Q: How does a small helical protein hold on to a site that mixes oily side chains, exposed backbone and charged arginines across strands and loops? The target is a ChsH2 rubredoxin-like zinc ribbon domain-containing protein from Hyphomicrobiales.

Its sequence: MTPGIPLSRCTGCGTGFFPHRLICPRCGEASWQTDRVEAGVVEQMTTVRYAAGRDRWEPRYIACVRTSEGQVINAGLEEPLPEQTAVRLFDRDGCPIARRALG

The starting 93-residue minibinder: GKSLEEKLIELMIELSRILKEISKKKEVSLEDFKEEIRELYKKYGKEKLLANIIDNYLEAKNKAEIRYIIKQFRKMFGADFEEFMAIFLFAHQ

Here is the predicted structure of the unmutated complex.
Amino acid sequence: MTPGIPLSRCTGCGTGFFPHRLICPRCGEASWQTDRVEAGVVEQMTTVRYAAGRDRWEPRYIACVRTSEGQVINAGLEEPLPEQTAVRLFDRDGCPIARRALG
Amino acid sequence: GKSLEEKLIELMIELSRILKEISKKKEVSLEDFKEEIRELYKKYGKEKLLANIIDNYLEAKNKAEIRYIIKQFRKMFGADFEEFMAIFLFAHQ
């Protein structure tokens, strides 16, 4: 797991997006740079409790997180976190993971 | 009322059907697709988590970008998201 997630910043207008887009939703350009963003705040989360057929299933925690740069992204949590909890962001093979910033 | 988890499951079911239609049927226009996505936003957009999922598709500029966003969701959520989708939805793009 790598600290920070790769935010795609449009070089035409400076707006960042995650996940990456082919064409900038704001200005229509297709020129990008990558900025890593490491911090955010949980805005909402839910637990997905699932008995998946014949397999054992652990609960999943899914959130939307507002990054320190203002974008809202979807992320997995390793534990339930209240709304407004400060988090650090990590990249797990293209999947954003959020952890409580201080334990 | 329905829990946020139940609303998420319902959204993913409806969204998967809509995404399958735009991906596989030439006669479905981008405008028709976005109208359906706007109806999902009206229904679920009060929940920040659900609004954010829906917004990804409202921002798409053409059908090719919609297919790209679908691939990114599968990559971004990995096994957790695919397992979730396989249980409740057909998610085979």

A: It has to cover nonpolar surface without burying unpaired polar groups. All structures and binding effects here are predicted, not measured. Substituted residues are always the binder's, and the partners they touch are the target's.

Q: Glu65 in helix 4 hydrogen-bonds to the backbone of target Leu22 and Ile23, and Glu83 in helix 5 forms a salt bridge with Arg60. Is Glu65→Ile/Glu83→Ile a stronger or weaker binder?

A: Far weaker, by prediction. Ile83 meets Val48, Trp57 and Arg60, but Ile65 has no steady partner, the binder shifts, and its Lys61 leaves Ile23 and Pro25. Replacing two acidic contacts at once may unsettle the alignment.

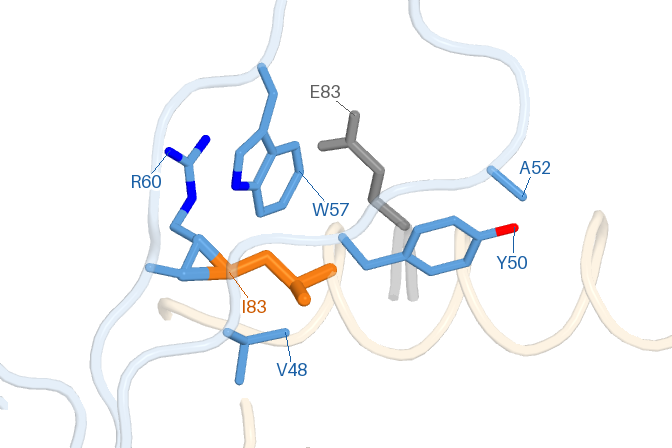
Glu83→Ile, with the old side chain gray, the new one orange, and target residues including Val48, Trp57 and Arg60 blue. Only one of the repeated predictions is pictured each time, with dashes for its possible hydrogen bonds; a bond that most other predictions lack is treated as absent in the text.

Q: Lys75 in helix 4 only grazes target Asp93, Gly94 and Cys95. How does Glu65→Asp/Lys75→Asn stack up against the start?

A: Roughly level in predicted binding, so the start remains the working design. Asp65 rests on Ile23 without the backbone bonds, and Asn75 brushes Asp93. Those bonds seem dispensable here.

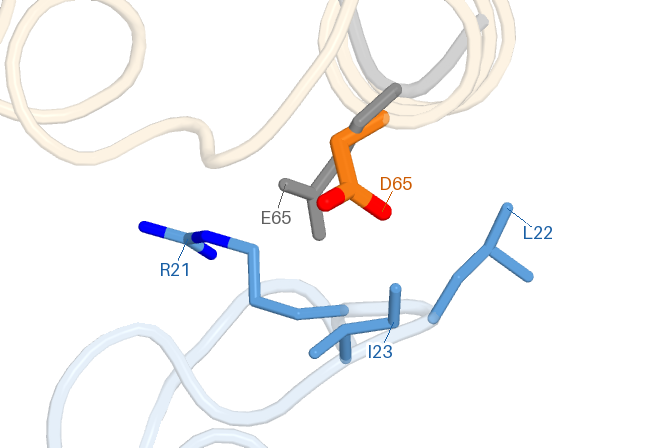
Glu65→Asp beside target Arg21, Leu22 and Ile23.

Q: Lys48 in helix 3 lies against target Glu43 and Gln44, its backbone bonding to the latter, while Gln72 in helix 4 touches Pro19 and His20. What does Lys48→Pro/Gln72→Phe do to the strength of the complex?

A: It is predicted to strengthen it, and this mutant becomes the working design. Pro48 sits on Gln44, and Phe72 gathers Phe18, Pro19 and Pro96. Binder Phe73 reaches Asn74 and binder Lys75 bonds to Asp93's backbone, though a few other contacts lapse. An aromatic ring plausibly suits that nonpolar cluster, but proline may also help by stiffening the start of its helix.

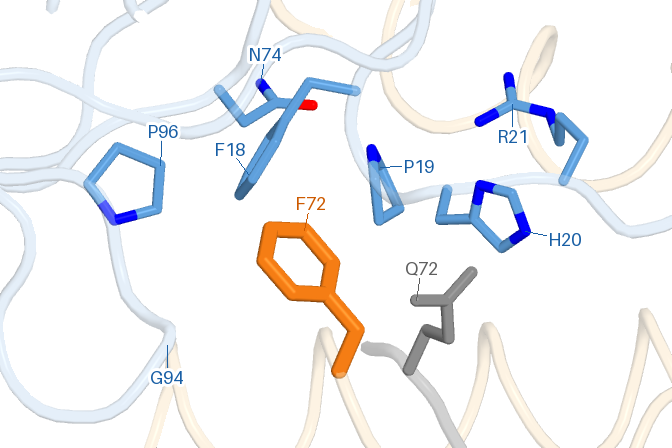
Gln72→Phe among target Phe18, Pro19, His20 and Pro96.

Q: Loop residue Glu47 hydrogen-bonds to target Gln44, and Met76 in helix 4 covers Asn74, Ala75 and Cys95. Would Glu47→Pro/Met76→Gly lose grip?

A: Yes, its modelled grip loosens greatly. Both new residues merely skim the target, the binder moves, and the recent gains at its Phe73 and Lys75 vanish. Proline cannot replace the hydrogen bond, and glycine probably leaves a hollow; either could matter.

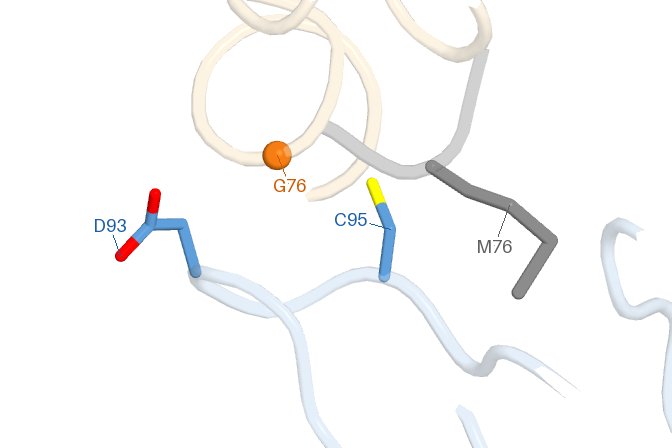
Met76→Gly near target Asp93 and Cys95, with the old binder laid onto the new pose.

Q: Tyr68 in helix 4 touches target His20. Taking it together with that same methionine, is Tyr68→Met/Met76→Ile stronger or weaker?

A: Stronger in the prediction, and both substitutions join the working design. Met68 spans His20 and Leu22, while Ile76 settles on Ile62 and Ala75. Flexible methionine may follow the loop better, and branched isoleucine may fit the nonpolar strand surface, but their shares cannot be separated.

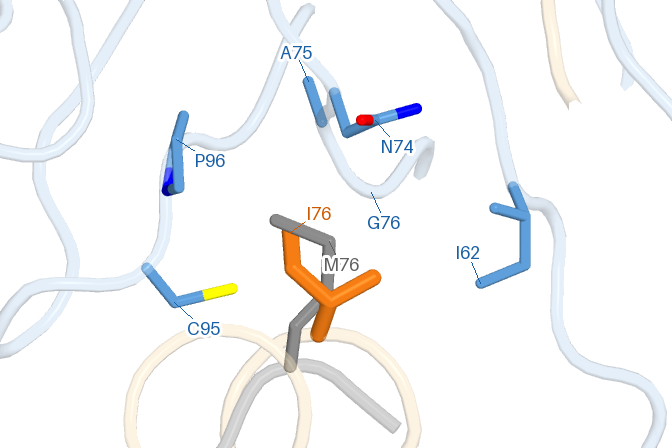
Met76→Ile with target Ile62, Asn74, Ala75 and Cys95.

Q: Asn52 in helix 3 touches target Val72 and hydrogen-bonds to Asn74. Phe77 in helix 4 lies on Ile62 and bonds through its backbone to Tyr50 and Arg60. How does Asn52→Val/Phe77→Ala compare?

A: It falls far behind in predicted binding, with no reliable placement on the target. Removing a large ring could undermine the packing, though this pair alone cannot assign blame.

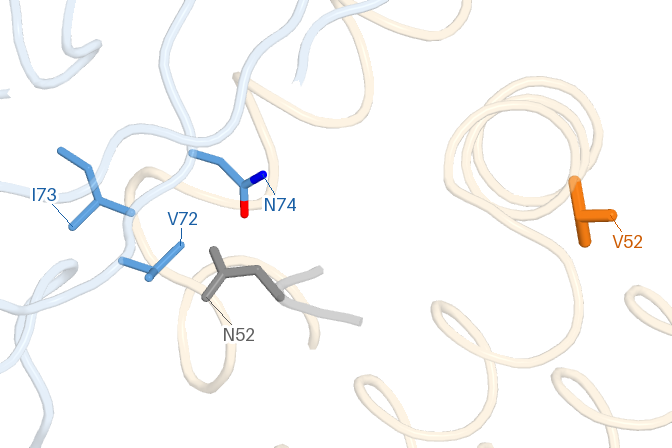
Asn52→Val laid onto the earlier pose, near target Val72, Ile73 and Asn74.

Q: Loop residue Asn62 just brushes target Leu22 and Ile23. What does Asn52→Val/Asn62→Ser do to the complex?

A: Nothing notable to its computed strength. Val52 trades the hydrogen bond for packing along Val72, Ile73 and Asn74, and Ser62 has no lasting contact. Valine is evidently tolerable, which points to Phe77→Ala in the previous mutant.

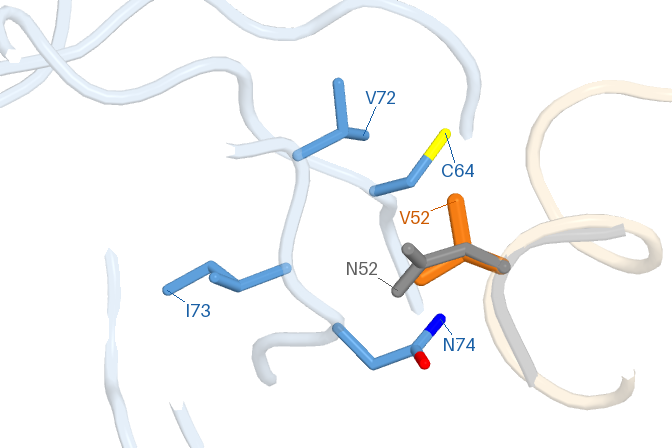
Asn52→Val with target Cys64, Val72, Ile73 and Asn74.

Q: Lys25 sits in a loop with no regular target partner. Would Lys25→Gly/Asn52→Val lose grip?

A: No, its expected grip stays about the same. Val52 covers the same three residues, perhaps repaying the missing bond, and Gly25 stays out of the interface.

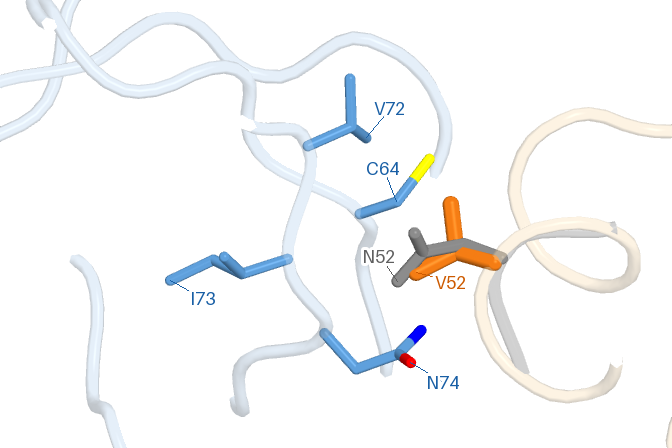
Asn52→Val beside target Val72, Ile73 and Asn74.

Q: Phe84 in helix 5 leans on target Tyr50. Is Lys25→Gly/Phe84→Tyr stronger or weaker?

A: Neither; predicted binding is comparable. Gly25 again has no partner, while Tyr84 touches Val48, Arg49 and Tyr50 and bonds to Arg49's backbone. That bond may only offset the cost of taking the hydroxyl out of water.

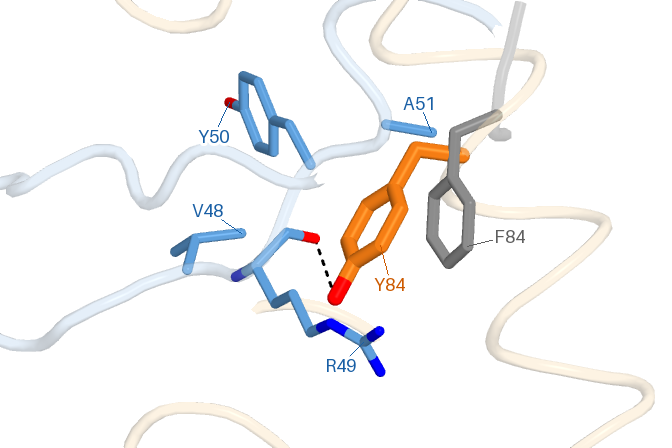
Phe84→Tyr with target Val48, Arg49 and Tyr50.

Q: Phe90 in helix 5 makes no consistent target contact. Where does Asn52→Val/Phe90→Lys stand against the working design?

A: Far behind in predicted binding, without a dependable docking position. Since Val52 is tolerated elsewhere, suspicion falls on Lys90, whose charge may disrupt the binder's own packing.

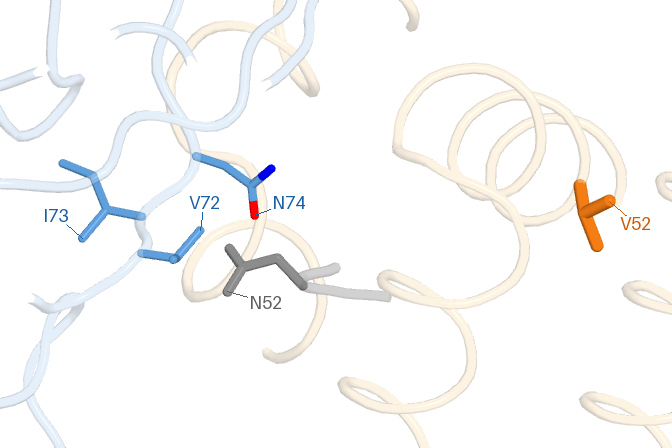
Asn52→Val overlaid on the earlier pose, with target Val72, Ile73 and Asn74.

Q: Ile66 in helix 4 also lacks a steady partner. What does Asn52→Val/Ile66→Met do to the complex?

A: It is predicted to weaken it severely, and no convincing bound arrangement emerges. Interface contacts don't explain this; isoleucine's shape may help hold the helices together.

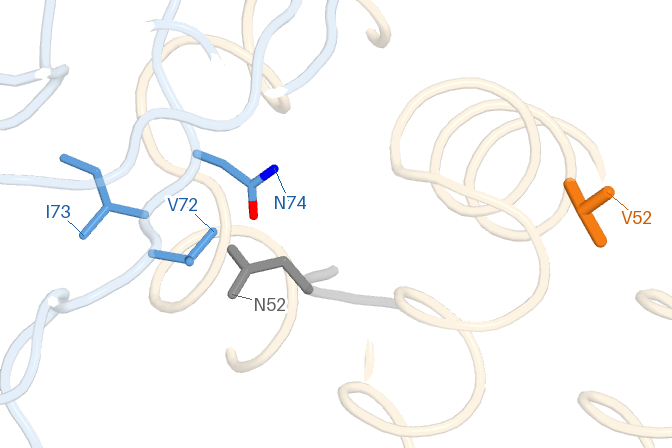
Asn52→Val placed on the earlier pose beside target Val72, Ile73 and Asn74.

Q: Glu5 in helix 1 bonds through its backbone to target Thr46, touches Thr47 and Val48, and holds Arg49 by a salt bridge and a bond to its backbone. Would Glu5→Val/Phe84→Asn, which also removes the ring on Tyr50, lose grip?

A: No, the modelled grip is much the same. Val5 keeps only Val48 and Asn84 grazes Ala51. Binder Phe88, Ala91 and His92 pick up Tyr50, Trp57 and Arg49 respectively, possibly compensating.

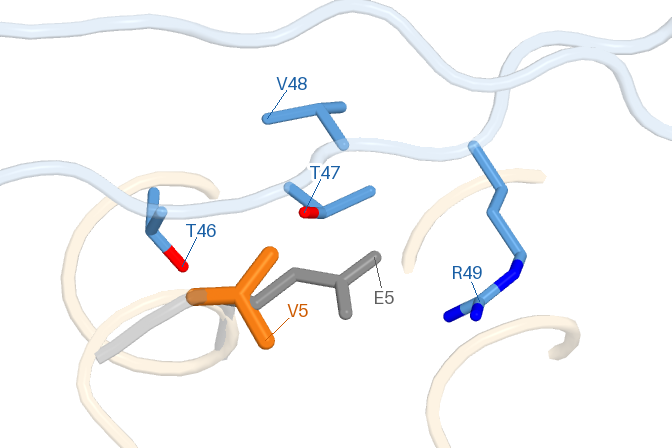
Glu5→Val along target Thr46, Thr47, Val48 and Arg49.

Q: Leu8 in helix 1 scarcely reaches target Thr46 and Val48. Is Leu8→Ala/Phe84→Val stronger or weaker?

A: Neither, as computed. Ala8 remains marginal and Val84 still meets Tyr50, although binder Asp80 loses its salt bridge to Arg60. Position 84 apparently needs no ring.

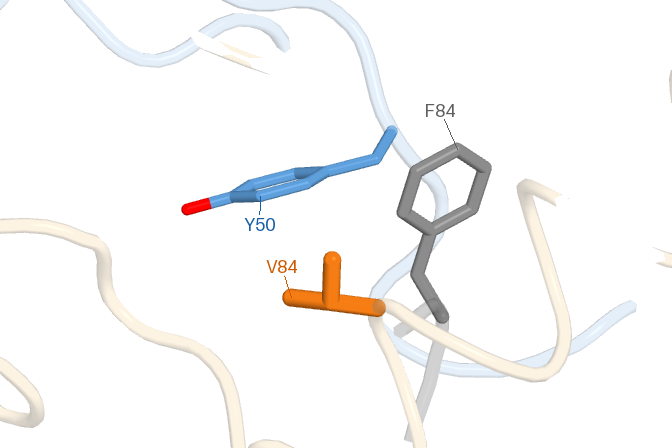
Phe84→Val beside target Tyr50.

Q: Ile53 in helix 3 brushes target Asn74, and Phe73 in helix 4 presses against it. How does Ile53→Gln/Phe73→Asn stack up?

A: Behind the working design in predicted binding. Gln53 still brushes Asn74, but Asn73 lets go, and binder Leu49, Phe77 and Phe81 each lose a contact. These scattered losses suggest that the nonpolar originals help brace the binding face.

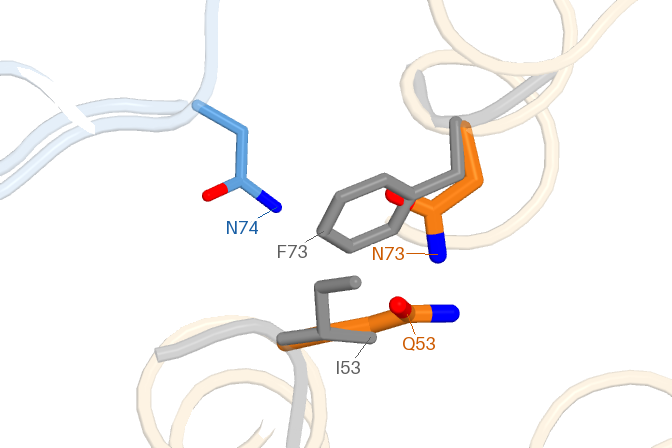
Ile53→Gln/Phe73→Asn around target Asn74.

Q: Glu59 in helix 3 pairs with target Arg21 and touches Pro25. What does Glu5→Met/Glu59→Lys, replacing two arginine partners, do to the complex?

A: Nothing notable to its predicted strength. Met5 skims Thr46 through Val48, Lys59 keeps Pro25, and binder Asn56 gains a backbone bond to Arg21. The lost salt bridges probably contribute little, as is common when water competes for them.

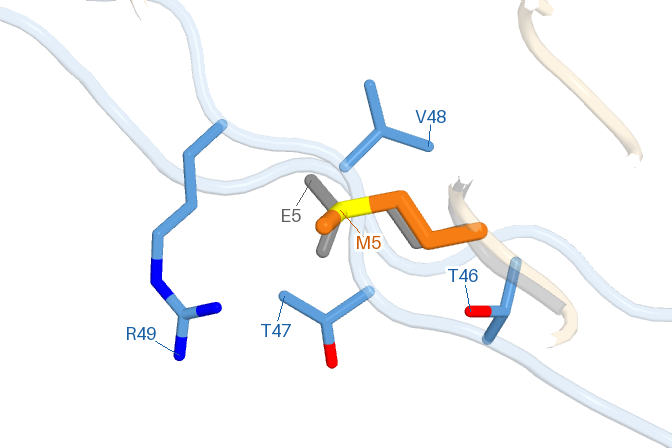
Glu5→Met with target Thr46, Thr47, Val48 and Arg49.

Q: Would Glu5→Phe/Asn52→Ser, changing the partners of target Arg49 and Asn74, lose grip?

A: No, the computed grip holds about steady. Phe5 rests on Val48, and Ser52 preserves the hydrogen bond to Asn74, so a small polar group seems sufficient there.

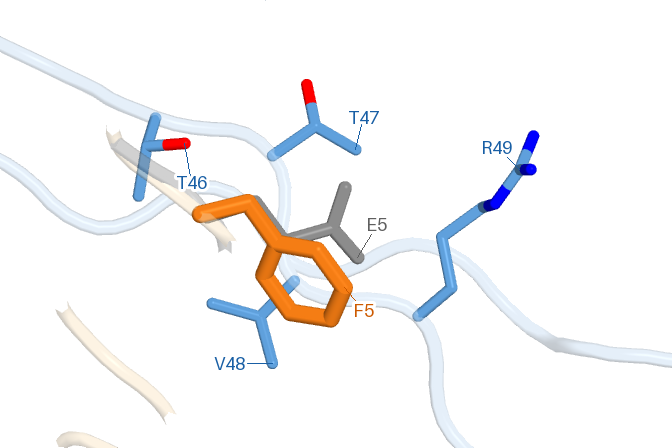
Glu5→Phe near target Thr46, Thr47, Val48 and Arg49.

Q: With Pro48 on target Gln44 and Asn52 against Val72 and Asn74, is Pro48→Asn/Asn52→Gln stronger or weaker?

A: Much weaker by prediction, with no trustworthy pose to inspect. Glutamine may be too long where asparagine, valine and serine fit, or asparagine may start helix 3 poorly.

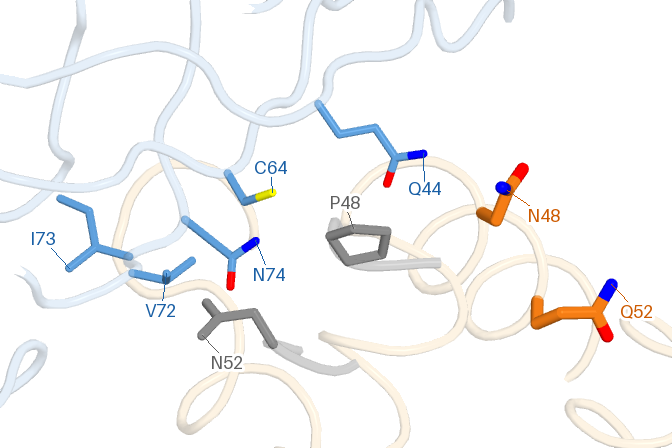
Pro48→Asn/Asn52→Gln laid onto the earlier pose, with target Gln44, Cys64, Val72 and Asn74.

Q: Loop residue Lys61 lies across target Ile23 and Pro25, next to the lightly touching Asn62. How does Lys61→Ile/Asn62→Leu compare?

A: It trails far behind in modelled binding. Neither new residue keeps a target contact, and the binder shifts, with its Pro48 leaving Gln44 and its Glu59 leaving Pro25. Two oily side chains may reshape this loop.

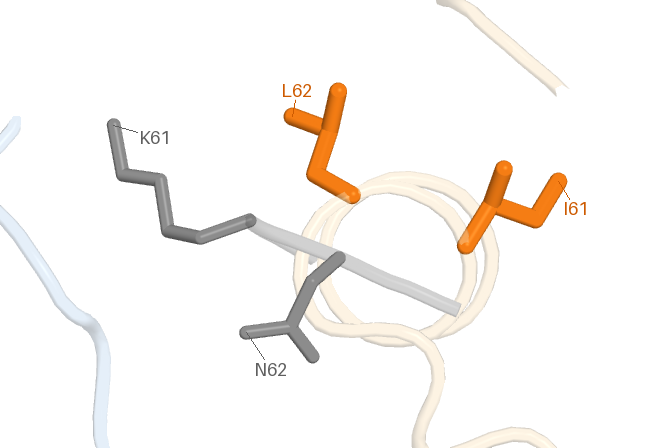
Lys61→Ile/Asn62→Leu, with the old binder laid onto the new pose.

Q: Which design comes out best overall?

A: The one carrying Lys48→Pro/Tyr68→Met/Gln72→Phe/Met76→Ile. It is predicted to bind better than the start, with a confidently modelled interface.

Its sequence: GKSLEEKLIELMIELSRILKEISKKKEVSLEDFKEEIRELYKKYGKEPLLANIIDNYLEAKNKAEIRMIIKFFRKIFGADFEEFMAIFLFAHQ

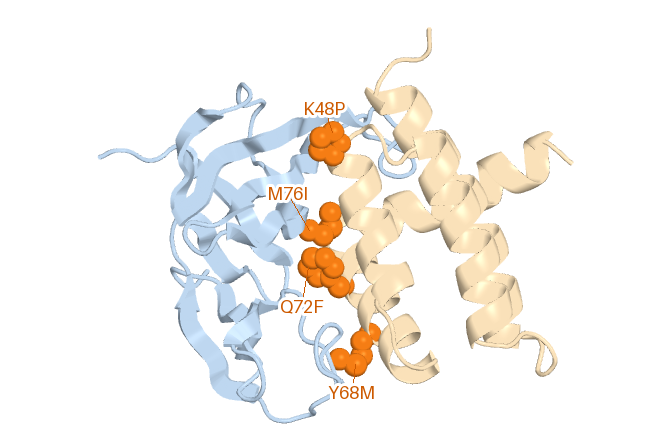
The final complex, with the target pale blue, the binder pale orange, and side chains that differ from the start as orange spheres.

Q: What does this target want from a binder?

A: The predictions favor a nonpolar face on helix 4: Met68 on target His20 and Leu22, aromatic Phe72 among target Phe18, Pro19 and Pro96, Phe73 on target Asn74, and Ile76 and Phe77 over target Ile62. Binder Glu47, Pro48 and Leu49 hold target Gln44, and binder position 52 accepts compact side chains, polar or not. Binder positions 5 and 84 are permissive, and several salt bridges look expendable.

Because the substitutions come in pairs, individual roles remain inferences. Still, the predictions favor keeping bulk at binder positions 76 and 77, preserving Ile66 and Phe90 as likely supports of the fold, and avoiding polar replacements at 53 and 73 together or oily pairs at 61 and 62 or at 65 and 83.